Substitutions in a minibinder against a response regulator

Target sequence: MPTILILEDEPFIALDIETVLEECGQRSFVTLSTGSDALSWLKENSPSAAIVDPRLSDGVCTAVARHLVDSDIPFIVYSGETESVSELEPAFAEGHLLMKPASPEQLVEAVETALYGSDRRRKSGT

Starting binder, 90 residues: GKEELLEAFREALEAMKELLGEPDPNEVYREYAEDIKEMMKENGISSEEATELIREVTRALYYAKPEGEITEEDIEEVIERIREILEEHQ

Folding the sequences together gives this model.
Amino acid sequence: MPTILILEDEPFIALDIETVLEECGQRSFVTLSTGSDALSWLKENSPSAAIVDPRLSDGVCTAVARHLVDSDIPFIVYSGETESVSELEPAFAEGHLLMKPASPEQLVEAVETALYGSDRRRKSGT
Amino acid sequence: GKEELLEAFREALEAMKELLGEPDPNEVYREYAEDIKEMMKENGISSEEATELIREVTRALYYAKPEGEITEEDIEEVIERIREILEEHQ
Repeated sequence: MPTILILEDEPFIALDIETVLEECGQRSFVTLSTGSDALSWLKENSPSAAIVDPRLSDGVCTAVARHLVDSDIPFIVYSGETESVSELEPAFAEGHLLMKPASPEQLVEAVETALYGSDRRRKSGT
Repeated sequence: GKEELLEAFREALEAMKELLGEPDPNEVYREYAEDIKEMMKENGISSEEATELIREVTRALYYAKPEGEITEEDIEEVIERIREILEEHQ
């Protein structure tokens, strides 16, 4: 039962992500709205994937991005801006960039790739 | 029922308009979003319909407004699209 961390401070955008994921059968997710809450949660928990808005009410979530990279947790950078986040923190470049608004199909595809990847279907190597 | 849900969407949009530019408005928006989520479930709104409804809010108010202002005209346009979605799924 994979758990997805959703880090998004706008409640309606978070609700949009949740409703799309619920339609595809994803039922385990944790929604947090600040980078500090996410870091606290990550100290005790390891999600299977994360969807991260890089700009939150408590600032750019640079420490979260570094943690996800350091922990080998796949993540989606769900952003309204294409280039400025990687200039602020290179760890964001290790995530899969998805531009807001993504279609439901794009969001589901990005999450399924993060959770299962092409490797999981028939795993015996890369 | 669905008229109450439509009013809940209007109240959320009016709160967004009123609180735009204030520090930390998202806690207030969170309560509205939770109420709308519960009301959609109570009215039998499918996940596909819920996605359509929520996307009207997010598209009009956060993705497409470069200056971050919400007008009464914007609210009326969003509410009309939401009404259309609700009627289409009856």

The target comes from a Rhizobium/Agrobacterium group response regulator with CheY-like receiver, AAA-type ATPase and DNA-binding domains. Its site combines nonpolar residues (Pro11, Phe12, Ile13, Leu15), acidic residues (Asp9, Glu10, Asp16, Glu18, Glu23) and a stretch from Lys100 to Pro104 that is mostly loop. The starting binder meets it mainly through helices 2 and 3, while helix 1 reaches target Phe12. All structures and binding outcomes here are predictions from modelled interfaces, not measurements. Substitutions always refer to the binder.

The mutant p.Leu61Ala + p.Tyr62Met is a better predicted binder than the starting design. Tyr62 hydrogen-bonds to target Glu10, whereas Met62 rests against target Ile13, and binder Tyr29 gains contact with target Phe12. Position 61 has no steady contact in either form. Added nonpolar packing may explain the gain, though neither substitution is tested alone. This mutant becomes the working design, the reference for comparison until another surpasses it.

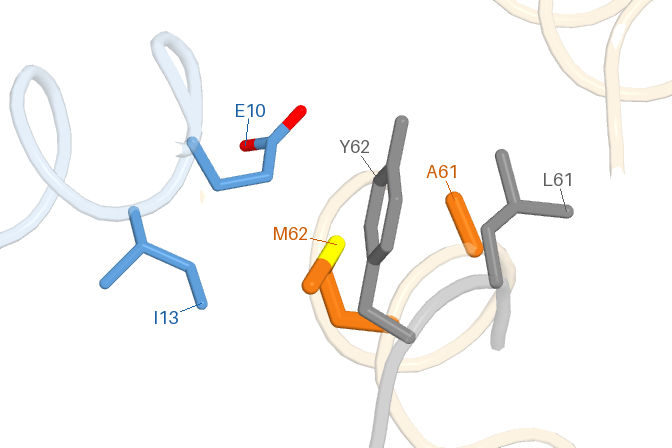
Binder p.Leu61Ala + p.Tyr62Met near target Glu10 and Ile13, with old side chains gray, new ones orange and target residues blue. Dashes in these pictures mark polar contacts in a single prediction; the text follows the consensus of the predictions, so the two can differ.

With p.Tyr29Arg + p.Arg55Gln, the modelled interface deteriorates sharply. Arg29 forms a salt bridge with target Glu10 but gives up the tyrosine's contact with Phe12. Gln55 touches only target Pro104, losing the arginine's salt bridge to Asp16 and hydrogen bond to the Ala102 backbone. The new charge pair apparently cannot offset these losses.

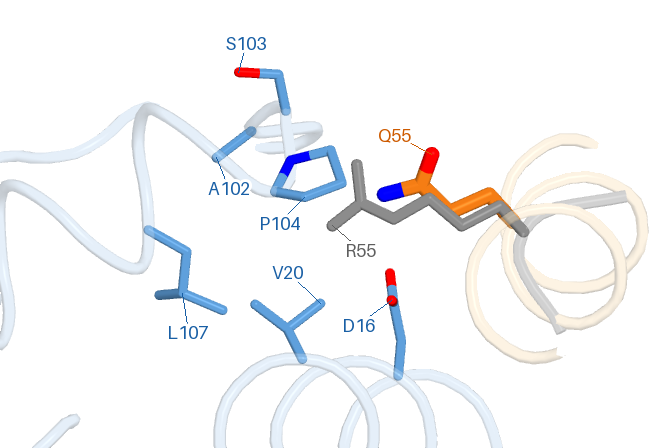
Binder p.Arg55Gln beside target Asp16, Ala102, Ser103 and Pro104.

The mutant p.Arg30Ala + p.Ala33Asp is predicted to bind far worse. In the working design both positions touch target Pro11, and Ala33 also meets Phe12. The mutant cannot be placed reliably, so its contacts are unknown, but a carboxylate against this nonpolar patch is plausibly costly.

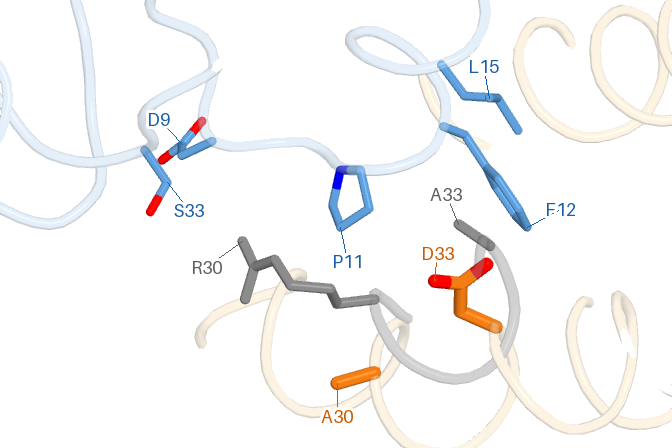
Binder p.Arg30Ala + p.Ala33Asp near target Pro11, Phe12 and Ser33.

With p.Thr51Val, the modelled interface improves. Thr51 hydrogen-bonds to target Thr19 and touches Val20 and Pro104; the similarly sized valine lies against Thr19, Val20 and Glu23. Binder Glu48 also ceases to sit close to the like-charged target Glu23. Nonpolar packing and reduced repulsion may together outweigh the lost hydrogen bond. Val51 joins the working design.

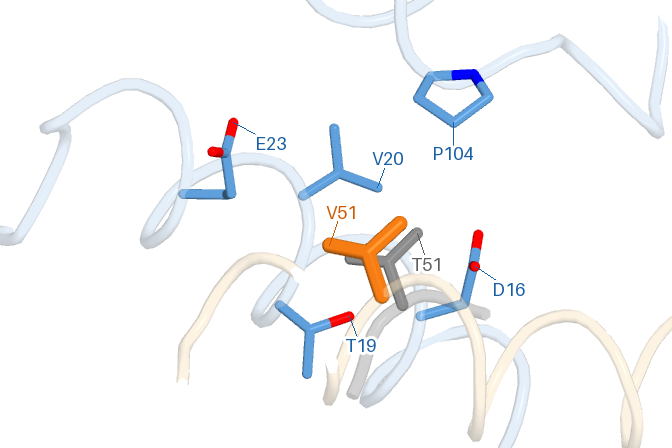
Binder p.Thr51Val among target Thr19, Val20, Glu23 and Pro104.

The combination p.Asn26Lys + p.Ser47Lys + p.Ala50Lys + p.Val57Ile gives a much poorer predicted binder. The original residues contact target Asp9 and Pro11, Glu23, Thr19, and Phe12, respectively. No dependable arrangement emerges for the mutant, leaving the cause unresolved, but adding lysines near an acidic site is evidently not enough.

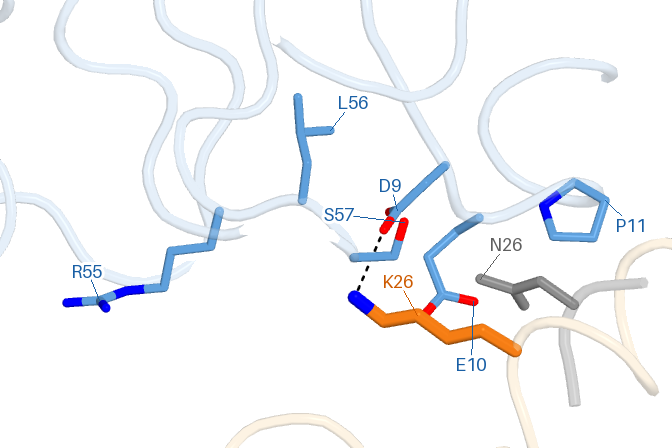
Binder p.Asn26Lys near target Asp9, Glu10 and Pro11.

The mutant p.Tyr29Glu + p.Arg30Gln + p.Lys37Thr + p.Val51Gly is predicted to bind much worse. Glu29 brings a negative charge near target Glu10 and loses Phe12, Gln30 lacks the hydrogen bond to the target Asp9 backbone, and Thr37 lacks the salt bridge to target Glu18. Gly51 only grazes target Thr19 and Glu23. Both charge matching and packing appear to suffer.

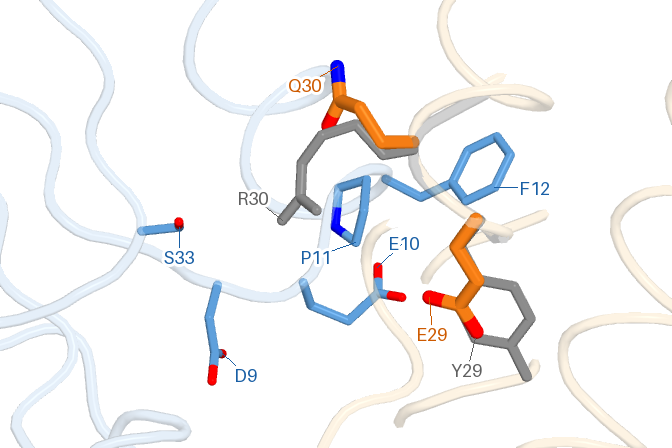
Binder p.Tyr29Glu + p.Arg30Gln facing target Asp9, Glu10, Pro11 and Phe12.

For p.Met16Arg + p.Lys37Met + p.Ile54Val + p.Arg55Glu, the modelled interface deteriorates greatly. The mutant has no trustworthy placement. It removes the binder's salt-bridge partners for target Glu18 and Asp16, and charges a position that previously touches target Phe12. Repulsion between Glu55 and target Asp16 is one possible cause among several.

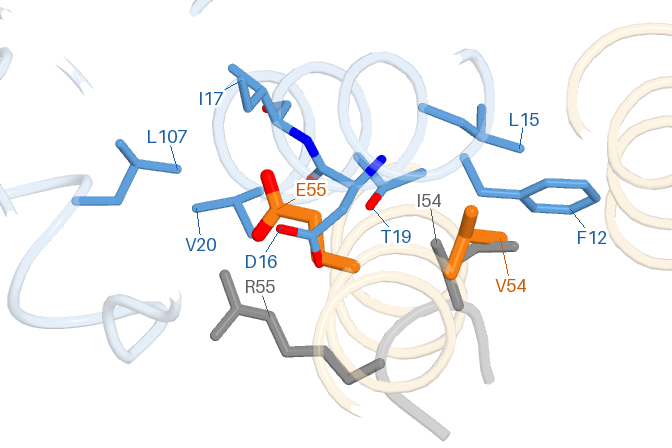
Binder p.Ile54Val + p.Arg55Glu, laid onto the earlier design's pose, near target Leu15 and Asp16.

The set p.Ala33Lys + p.Ala50Phe + p.Arg55Ile + p.Thr58Ser yields a far poorer predicted binder. Its position on the target is uncertain. Large side chains replace alanines lying against target Pro11, Phe12 and Thr19, which may cause crowding, and Ile55 has no charge to pair with target Asp16.

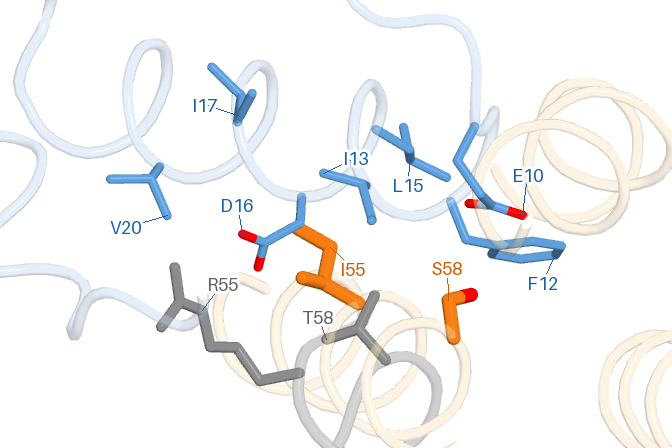
Binder p.Arg55Ile + p.Thr58Ser, superposed on the earlier design's pose, near target Phe12, Ile13 and Asp16.

On its own, p.Asn26Lys is predicted to bind far worse. The asparagine's hydrogen bond to the target Asp9 backbone gives way to a salt bridge with that residue's side chain, while contact with target Pro11 persists. This exchange does not readily explain so large a decline.

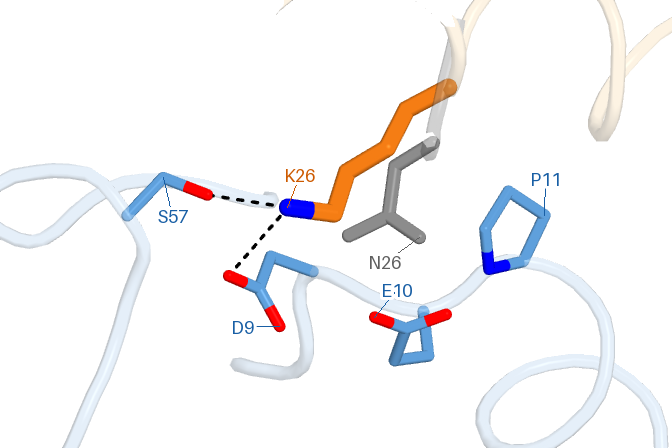
Binder p.Asn26Lys beside target Asp9, Glu10, Pro11 and Ser57.

The pair p.Asn26Lys + p.Ser47Lys makes a poorer predicted binder than the working design. Here Lys26 only brushes target Asp9 and Pro11. Lys47 reaches target Glu22 as well as Glu23 but forms no salt bridge, and binder Ala50 leaves target Thr19. Neither added charge appears to find a firm partner.

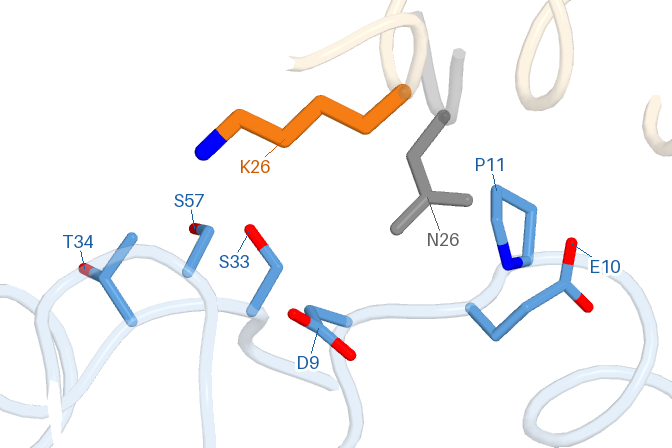
Binder p.Asn26Lys with target Asp9, Pro11, Ser33 and Thr34.

With p.Glu18Asp + p.Ser47Lys + p.Val57Ile + p.Glu73Lys, the modelled interface deteriorates markedly. Binder positions 18 and 73 have no steady contact before or after, and Ile57 retains target Phe12. Lys47 loses the serine's contact with target Glu23 and merely skims Thr19 and Glu22, while binder Ala50 again leaves Thr19. Looser packing here may contribute.

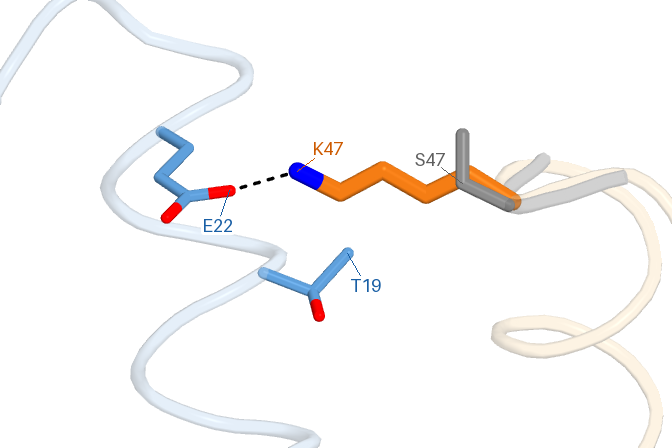
Binder p.Ser47Lys near target Thr19 and Glu22, with the old binder laid onto the new pose.

The substitution p.Met16Leu gives a much poorer predicted binder. Met16 touches target Phe12, which the shorter, branched leucine does not steadily reach. Binder Ala50 and Val51 lose target Thr19 and Glu23, respectively, although binder Lys37 gains a salt bridge to Glu22. These scattered changes suggest a shift in how the binder sits.

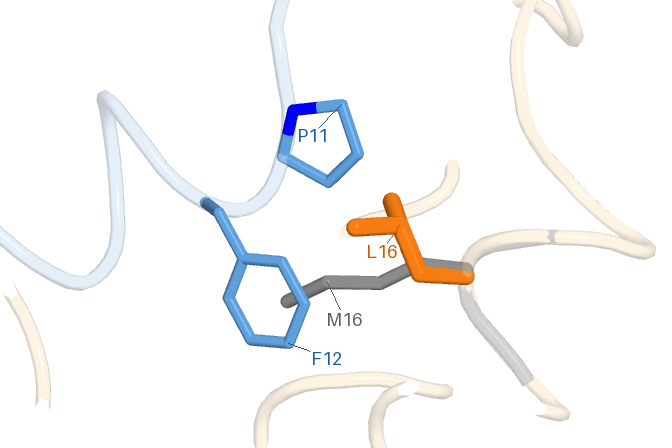
Binder p.Met16Leu near target Pro11 and Phe12, with the old binder superposed on the new pose.

The mutant p.Ser47Phe is predicted to bind worse. The ring extends contact from target Glu23 to Thr19, Val20 and Pro104, and binder Tyr29, Lys37 and Ile54 also gain interactions. However, binder Met16 loses target Phe12, and binder Asn26 loses Asp9 and Pro11. Bulk at one end of the interface may loosen the other.

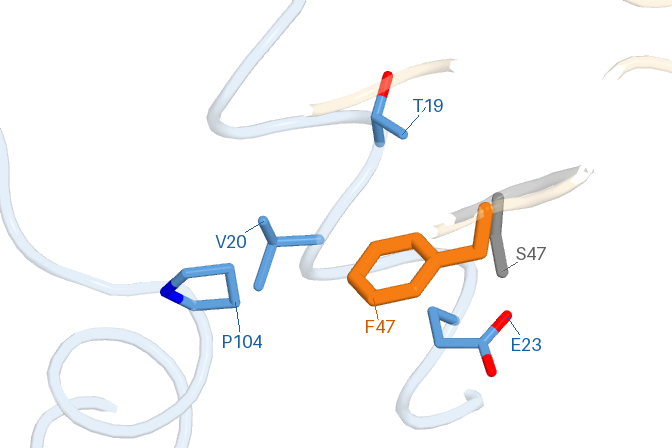
Binder p.Ser47Phe among target Thr19, Val20, Glu23 and Pro104, with the old binder laid onto the new pose.

With p.Tyr63Phe, the modelled interface deteriorates. Tyrosine lies against target Lys100 and Pro101, while phenylalanine keeps only Pro101. The hydroxyl is the sole difference, so it probably helps the side chain reach Lys100, although no hydrogen bond is seen.

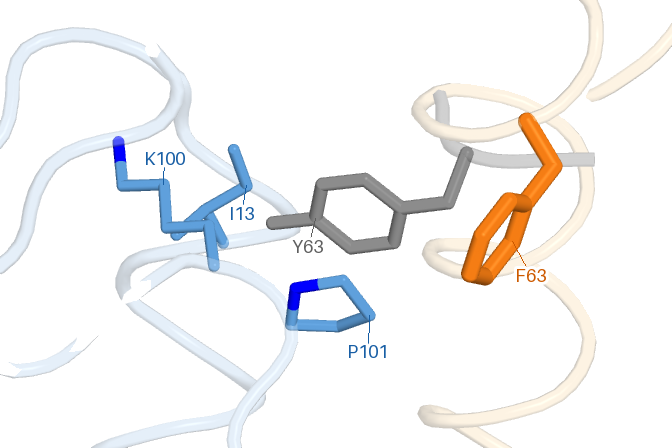
Binder p.Tyr63Phe beside target Ile13, Lys100 and Pro101.

The mutant p.Arg55Tyr is a far poorer predicted binder. Tyrosine preserves packing against target Ser103 and Pro104 but loses the Asp16 salt bridge and the Ala102 backbone hydrogen bond. Binder Thr58 gains contact with target Asp16 without making up the difference. Arginine's value therefore seems to lie in its charged, hydrogen-bonding tip.

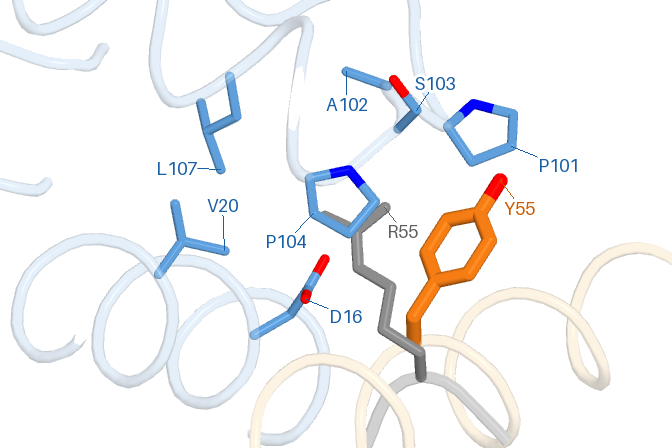
Binder p.Arg55Tyr near target Asp16, Ala102, Ser103 and Pro104.

The combination p.Asn26Lys + p.Ile54Val + p.Thr58Ala + p.Arg59Leu is predicted to bind better. Lys26 forms a salt bridge with target Asp9 in place of the backbone hydrogen bond, and Val54 keeps target Leu15 and Asp16. Ala58 meets target Ile13 and Asp16 instead of Phe12, while Leu59 reaches target Pro101 where arginine has no steady contact. Binder Tyr29 and Ala61 gain target Glu10, the tyrosine with a hydrogen bond. Packing is lost between binder Met16, Ala50 and Arg55 and target Phe12, Thr19 and Asp16, respectively.

Smaller, less polar side chains may let helix 3 settle more favorably. No single substitution can be credited, and Lys26 alone is strongly unfavorable, so its effect is either outweighed or dependent on the others. All four enter the working design.

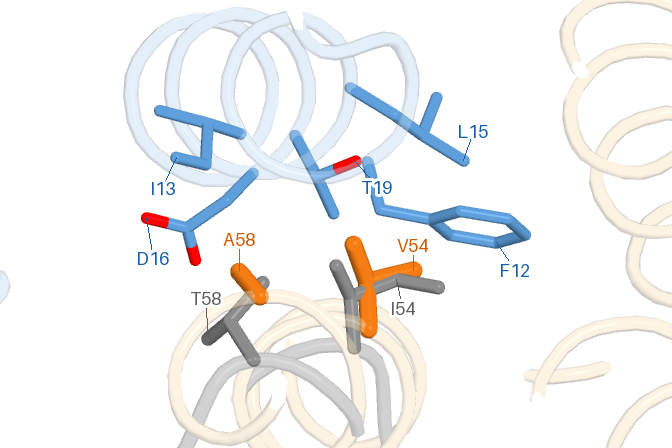
Binder p.Ile54Val + p.Thr58Ala facing target Phe12, Ile13, Leu15 and Asp16.

Against this working design, p.Ala33Gly + p.Ser47Pro is a poorer predicted binder. Pro47 retains target Glu23, but Gly33 loses target Pro11 and only grazes Phe12 and Leu15. Binder Ile36, Ala58 and Met62 lose target Phe12, Ile13 and Tyr78, respectively, despite gains at binder Met16, Lys37 and Val51. The missing methyl group may matter, and either substitution could disturb its helix.

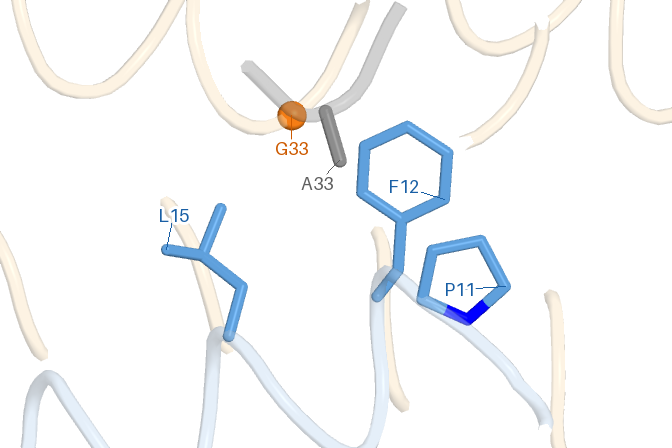
Binder p.Ala33Gly beside target Pro11, Phe12 and Leu15.

With p.Glu7Arg, predicted binding is essentially unchanged. Neither side chain at this helix 1 position steadily contacts the target, consistent with a tolerated charge reversal. The working design keeps Glu7.

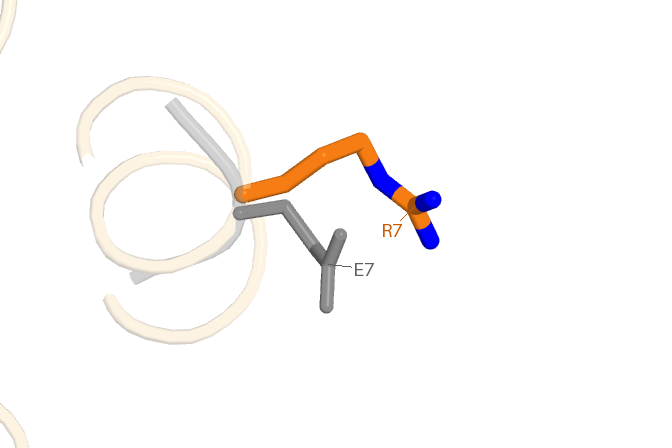
Binder p.Glu7Arg, with no target residue close enough to draw.

The mutant p.Val54Arg is predicted to bind far worse. Valine sits against target Leu15 and Asp16, whereas the arginine mutant yields no reliable complex. Despite the nearby acid, this position probably lacks room for a long, charged side chain.

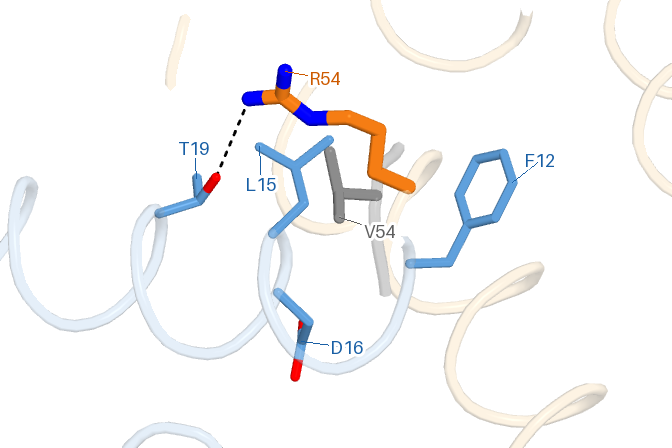
Binder p.Val54Arg near target Phe12, Leu15, Asp16 and Thr19.

The best design overall carries p.Asn26Lys + p.Thr51Val + p.Ile54Val + p.Thr58Ala + p.Arg59Leu + p.Leu61Ala + p.Tyr62Met. It is predicted to bind far better than the starting design, and its interface is modelled with confidence.

Final sequence: GKEELLEAFREALEAMKELLGEPDPKEVYREYAEDIKEMMKENGISSEEAVELVREVALAAMYAKPEGEITEEDIEEVIERIREILEEHQ

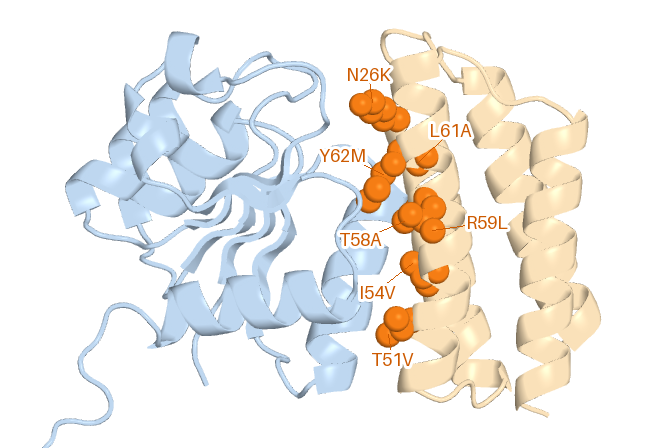
The whole final complex, with the target pale blue, the binder pale orange and side chains that differ from the start as orange spheres.

The predictions favor a binder that surrounds target Pro11 and Phe12 with nonpolar and aromatic groups, here Ala12, Tyr29, Tyr32, Ala33, Ile36 and Val57. Along helix 3 they favor compact Val51, Val54, Ala58 and Ala61 against the target surface from Glu10 to Glu23, with Leu59 and Met62 reaching target Pro101. Of these helix 3 substitutions, only Val51 is shown to help in isolation. The best-supported polar residue is binder Arg55, which links target Asp16 to the Ala102 backbone. Binder Arg30 and Lys37 add interactions with target Asp9 and Glu18, while Lys26 is favored only together with its accompanying helix 3 substitutions. Where tested singly, binder Met16, Ser47 and Tyr63 are preferred to their replacements.

The predictions disfavor replacing Arg55, placing arginine at position 54 and adding bulk at position 47. Mutants with several substitutions also argue, less directly, against charged residues at binder positions 29 and 33 and against glycine in the packed face. An extra salt bridge or a larger side chain does not by itself improve predicted binding; the favored designs combine nonpolar packing with the existing links to target Asp16 and Glu18.